Researcher: The surface my nanobody covers spans strands, helices and loops on a glutaredoxin domain-containing protein from Phaeomonas parva.

Target: MAEEETKVAAEAAGAAEEQAKGKCILLVSSTPHTQAHEKHTARGRAVLQARKIVYEEVDGANEENRELRNELFAISGKRGLYPQFFIAYGGHYFFAGDWEKIESLNEMVELDEATIASIKSADPDFLTLDELFGTCERAA

Starting binder: QVQLQESGGGLVQAGGSLRLSCAASGSVPSNYFMTWYRQAPGKQREWVATMLNQVNIIYASSVEGRFTLSRDNAKNTVYLQMNSLKPEDTAVYYCNLLERYGQYWGQGTQVTVSS

Here is the predicted structure of the unmutated complex.
């Protein structure tokens, strides 16, 4: 695992020298467990589209995605919950947030700079929605 | 538009520690991937660690548990704390900033670990 992972990471790092952007991954289920998952997934698509964030869907209900889905669940620690948002870069996946986090950030889009600065003062890890996905490709 | 400056390299005995810094200046974006790479003579460049933010950090298995990335957003500086250094860690260490419109490289800082 270590040597193969290191080699894969080195190859991805070489690609990163030429690559311009992270890729947003939206983990969804075409057979949603609840109506809430279905509604939140539709809303999540709308949020990404409104911010012009280019994204790829991974359907967790598709058996071809079983290994990737399980990897994404392990990264987030949120098994069986949909939707979830990730950023792919350098051969790795980074957990951006679950529905609750993304909806909360989306509700803050209209806040002014002073209010955002106050939030960041209290929470140094805080990122706005645009900042969280700031490495991702945007649609024209 | 972004300039990166590494510092903190040097000579250290095996088992020792060093803290590398990567300071970004210019039009630094609010969010970016910061990646450390290293390259030993005669070897290919090796990925060391990548940071999106304080809670999204991934390390190469060869350094996990020994190296720690952190970020000081007020100073636009990312730190690589390197503990329990081994001779195999000897290399030139480079930082890389990737953002929406491009990527930027530092000049590198030499780390030499004597056995």
């Amino acid at each position: 695992m270590a040597e193969e992972e290191t080699k894969v990471a080195a190859e991805a790092a070489g690609a990163a020298e030429e690559q311009a952007k992270g890729k947003c991954i939206l983990l969804v289920s075409s057979t949603p467990h609840t109506q809430a998952h279905e509604k939140h997934t539709a809303r999540g698509r709308a949020v990404l589209q409104a911010r012009k964030i280019v994204y790829e869907e991974v359907d967790g209900a598709n058996e071809e995605n079983r290994e990737l889905r399980n990897e994404l669940f392990a990264i987030s620690g949120k098994r069986g919950l949909y939707p979830q948002f990730f950023i792919a870069y350098g051969g790795h996946y980074f957990f951006a947030g679950d529905w609750e986090k993304i909806e909360s950030l989306n509700e803050m889009v209209e806040l002014d700079e002073a209010t955002i600065a106050s939030i960041k003062s209290a929470d140094p890890d805080f990122l706005t929605l645009d900042e969280l996905f700031g490495t991702c490709e945007r649609a024209a | 538009q972004v300039q990166l400056q590494e510092s903190g390299g040097g000579l250290v005995q095996a088992g020792g520690s060093l803290r590398l810094s990567c300071a970004a200046s210019g039009s630094v974006p609010s969010n970016y991937f910061m990646t450390w790479y290293r390259q030993a003579p005669g070897k290919q460049r090796e990925w060391v660690a990548t940071m999106l933010n304080q809670v999204n950090i991934i390390y190469a298995s060869s350094v996990e548990g020994r190296f720690t990335l952190s970020r000081d957003n007020a100073k636009n500086t990312v730190y690589l704390q390197m503990n329990s250094l081994k001779p195999e860690d000897t290399a030139v260490y480079y930082c890389n900033l990737l953002e929406r419109y491009g990527q930027y490289w530092g000049q590198g800082t030499q780390v030499t670990v004597s056995s």

Modeller: The structures and binding effects I describe are all computed, not measured. Numbering runs sequentially along each chain, not by an antibody scheme.

Researcher: The binder's R100, in CDR3, lies against the target's R138. If R100S were the only difference, would binding remain the same?

Modeller: No, it is predicted to decrease, so R100 stays. The mutant has no reliable pose, but arginine's packing may outweigh the repulsion between the two positive charges.

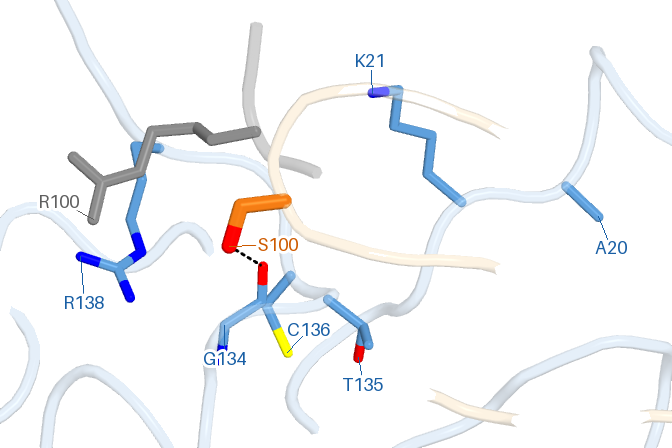
R100S near target T135 and R138, with the old side chain gray, the new one orange and target residues blue. The close-ups each come from a single predicted structure, whose polar contacts are dashed; only those that persist from model to model count as bonds in the text.

Researcher: L52, in CDR2, only grazes target I87. What would you expect from L52F?

Modeller: Expect stronger binding, probably, making this the best design so far. F52 meets target I87, F94 and L132, suggesting that the larger ring fills a hydrophobic space. Binder N31 also shifts its packing from target E131 to L127.

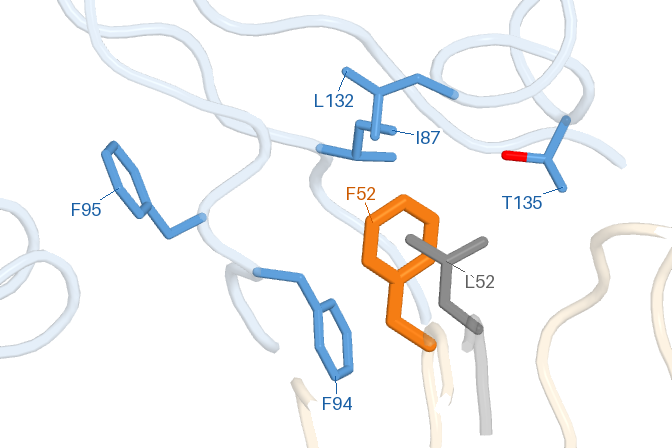
L52F with target I87, F94 and L132.

Researcher: F33, in CDR1, contacts target I87, Y89, F94 and T135. Does F33W leave binding better or worse?

Modeller: Far worse, by prediction. No dependable pose emerges, though tryptophan may be too bulky for this site.

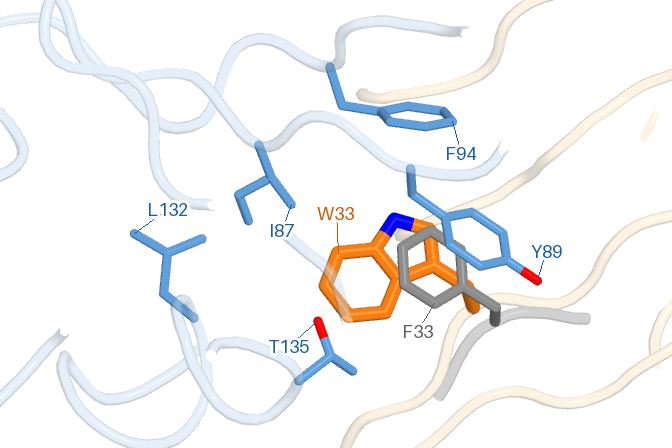
F33W with target I87, Y89, F94 and T135.

Researcher: F52 sits against target I87, F94 and L132. Would I regret ordering F52R?

Modeller: Probably; modelled binding gets much worse. Its contacts are uncertain, but burying a charge among hydrophobic residues is likely costly.

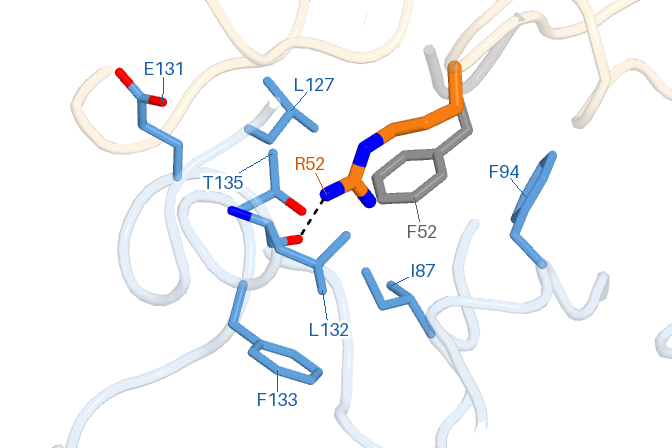
F52R with target I87, F94, E131 and L132.

Researcher: Back to F33, on target I87, Y89, F94 and T135. With F33P alone, would binding match the best design so far?

Modeller: No, it is predicted to fall sharply, so F33 stays. Without a trustworthy pose, I can only infer that proline gives up the aromatic packing and may distort the backbone.

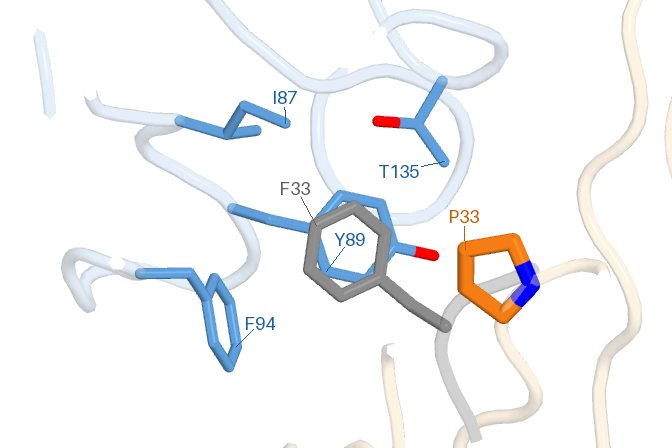
F33P with target I87, Y89, F94 and T135.

Researcher: Q103, in CDR3, brushes target E17, Q19, A20 and Y89. What should I expect from Q103E?

Modeller: Expect weaker binding, likely. The mutant can't be placed reliably; perhaps the target's acidic E17 and E18 repel the added negative charge.

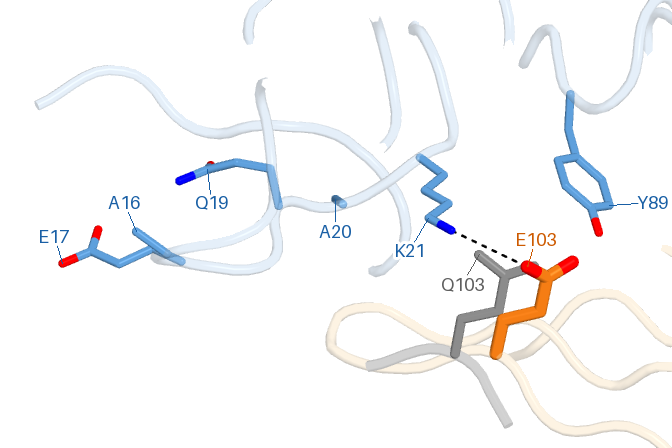
Q103E with target E17, Q19, A20 and Y89.

Researcher: F52V replaces the ring resting on target I87, F94 and L132. Is binding better or worse?

Modeller: Much worse in the predictions, so F52 is kept. The pose is unclear, but valine is probably too short to reach all three. Being hydrophobic seems insufficient here.

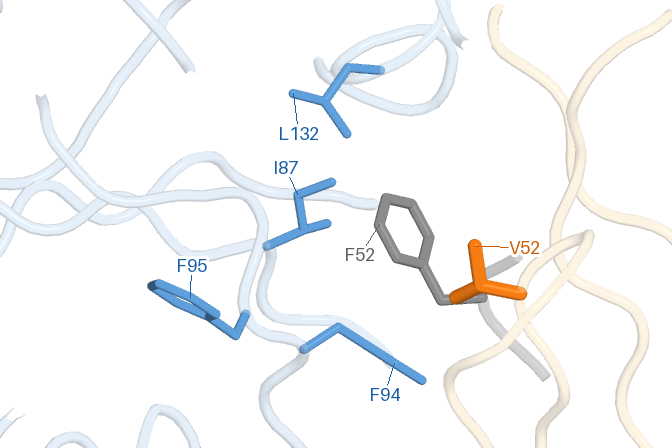
F52V with target I87, F94 and L132.

Researcher: V55, in CDR2, makes no consistent contact with the target. Is V55I something I'd regret ordering?

Modeller: Not really; computed binding is about unchanged, and V55 remains. Isoleucine finds no lasting contact either, which presumably explains why the extra carbon matters little.

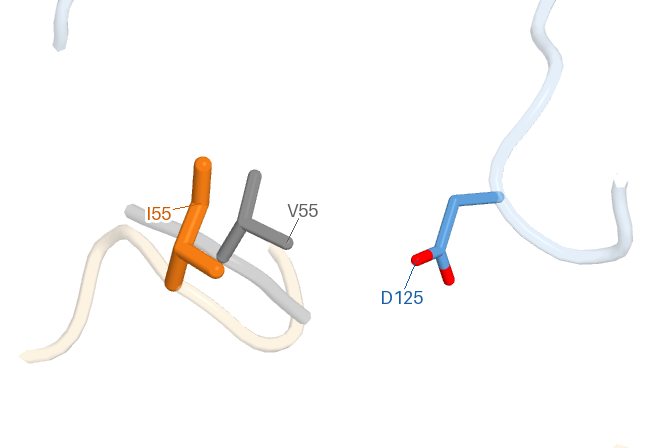
V55I with target D125.

Researcher: L98, in CDR3, lies on target A20, K21 and Y89. If L98Y were the only difference, would binding stay the same?

Modeller: No, it is predicted to increase, and this becomes the best design so far. Y98 still meets target K21 and Y89 and adds a hydrogen bond to the backbone of G22, while binder R100 picks up target T135. Tyrosine probably suits this spot because it offers both a ring for packing and a hydroxyl for the loop's backbone.

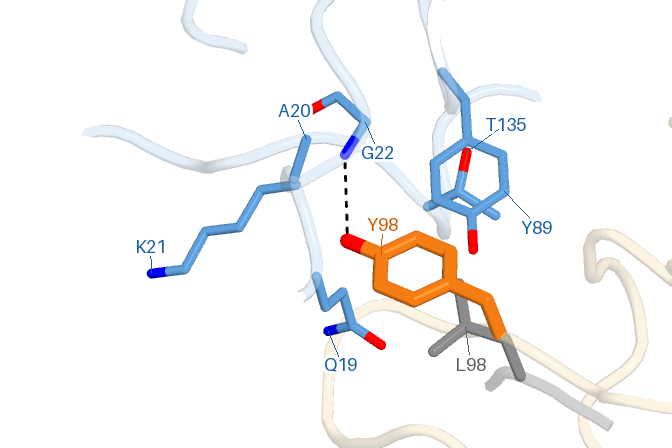
L98Y with target K21, G22 and Y89.

Researcher: N56, in CDR2, touches target F94 and F95 and hydrogen-bonds to the F95 backbone. What would you expect from N56G?

Modeller: Expect weaker binding, likely, so N56 stays. Glycine only skims target F94, and the binder moves. Binder Q54 and V55 gain contacts with target L127 and F94, respectively, but binder N31 loses target L127, F52 loses L132, and Y98 loses its bond to G22. The asparagine may hold the wider interface in register.

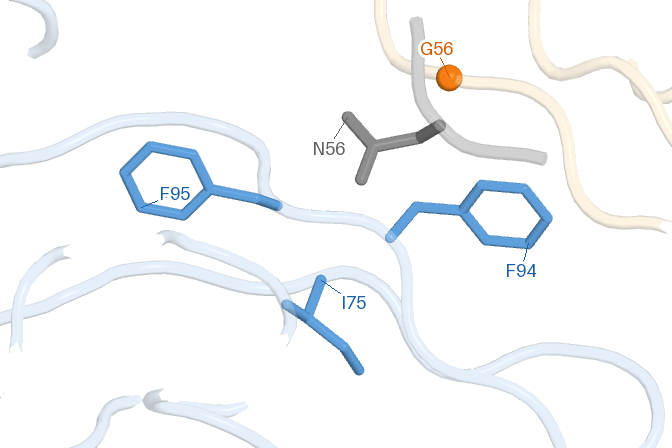
N56G with target F94 and F95.

Researcher: I58, in CDR2, rests on target H92 and F94. Tell me whether I58L binds better or worse than the best design so far.

Modeller: Worse, as modelled, so it is dropped. Leucine touches the same two residues, and the contacts don't explain the loss.

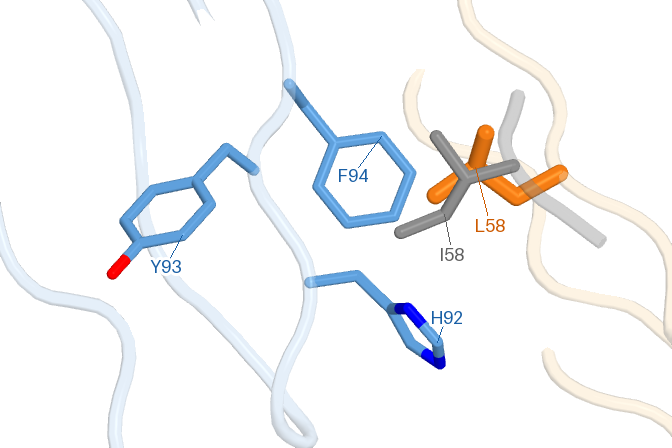
I58L with target H92, Y93 and F94.

Researcher: N31, in CDR1, contacts target L127 and hydrogen-bonds to the backbones of E131 and L132. Would I regret N31T?

Modeller: Not really; predicted binding is much the same, and N31 is retained. Threonine keeps the contact with target L127 and the bond to E131. It loses the bond to L132, which new packing against E131 may offset.

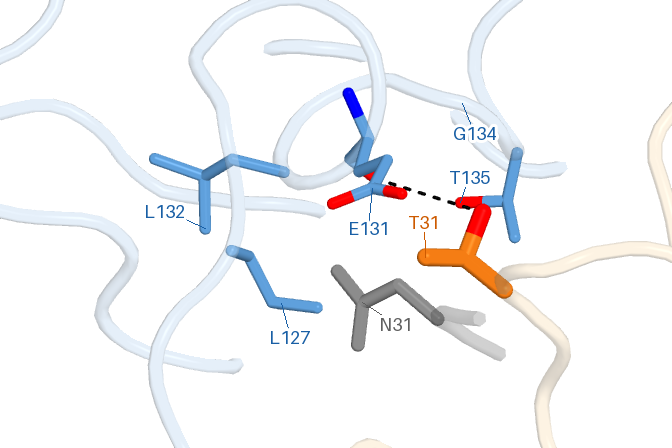
N31T with target L127, E131 and L132.

Researcher: T50, in CDR2, leans on target F94. With only T50S, would binding remain the same?

Modeller: No, computed binding decreases, so T50 stays. Serine still touches target F94, but the binder settles differently. Threonine's methyl group may help steady it against that ring.

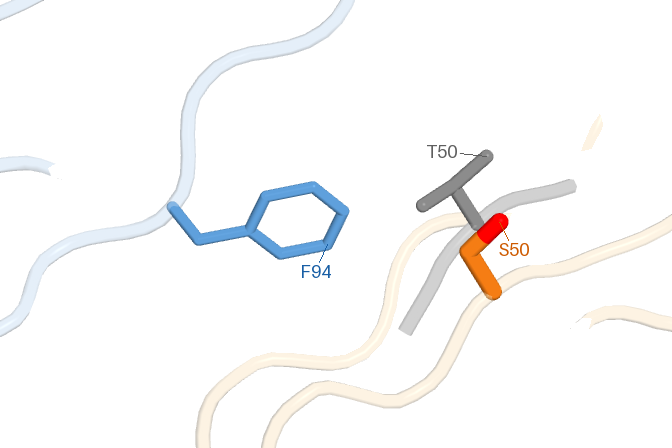
T50S with target F94.

Researcher: In the best design so far, binder Q103 hydrogen-bonds to the backbone of target E17. What would you expect from Q103H?

Modeller: Expect stronger binding, probably, and the edit is carried forward. H103 bonds to the backbones of target E18 and A20 and lies against E18 and Y89, so its polar ring may bridge helix and strand. Binder R45 gains a salt bridge with target E18, binder W105 touches that same residue, and the backbone of binder R100 bonds to that of target G134.

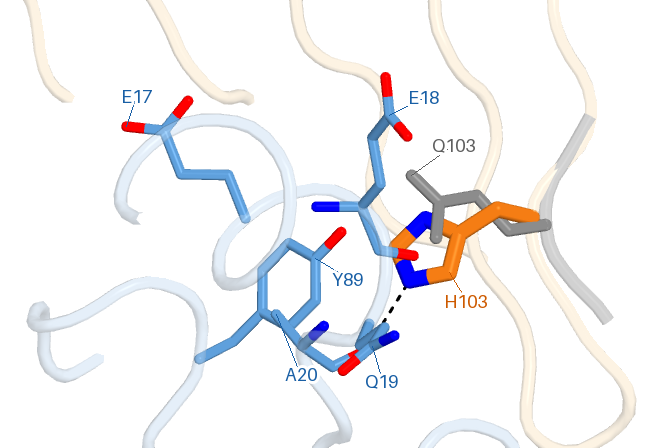
Q103H with target E17, E18, A20 and Y89, the old binder laid onto the new pose.

Researcher: I58 still sits on target H92 and F94. Does I58K leave binding better or worse?

Modeller: Better, by prediction, so it is kept. K58 preserves both contacts and adds a hydrogen bond to the backbone of target Y93. Its long carbon chain probably supplies the packing while its amine reaches the strand. Elsewhere, binder W105 moves from target E18 to A13, and binder R45 and H103 lose their bonds to E18.

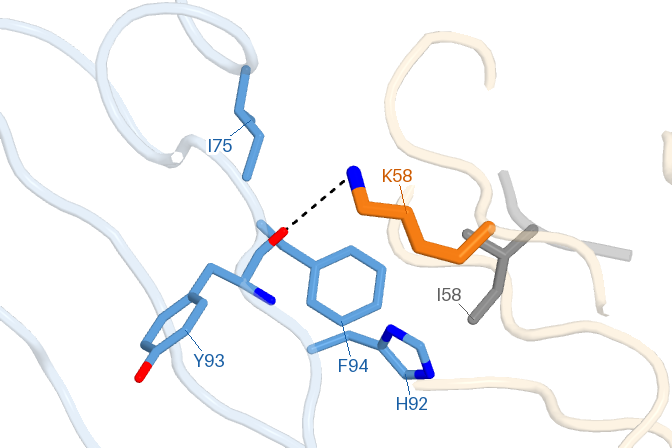
I58K with target H92, Y93 and F94.

Researcher: Which design is best overall?

Modeller: The one carrying L52F/I58K/L98Y/Q103H. It is predicted to bind far better than the starting binder, and its interface is modelled with confidence.

Final binder: QVQLQESGGGLVQAGGSLRLSCAASGSVPSNYFMTWYRQAPGKQREWVATMFNQVNIKYASSVEGRFTLSRDNAKNTVYLQMNSLKPEDTAVYYCNLYERYGHYWGQGTQVTVSS

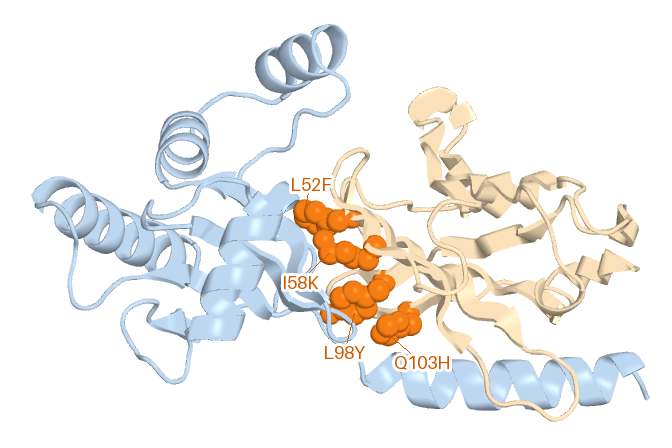
The final complex, with the target pale blue, the binder pale orange and side chains that differ from the start as orange spheres.

Researcher: So what does this target want from a binder?

Modeller: The predictions favor phenylalanines at binder positions 33 and 52, together covering the hydrophobic patch of target I87, Y89, F94 and L132, with T50 alongside. Around that core, they favor side chains that both pack and hydrogen-bond to the target's backbone: binder N56 to target F95, K58 to Y93, Y98 to G22, and H103 to the stretch from E17 to A20. Arginine is preferred to serine at 100, despite the nearby positive charge, while positions 31 and 55 tolerate the modest edits tried.

They argue most strongly against tryptophan or proline at 33 and arginine or valine at 52. They also disfavor trimming the side chains at 50 or 56, leucine at 58, and a negative charge at 103, beside the target's acidic helix.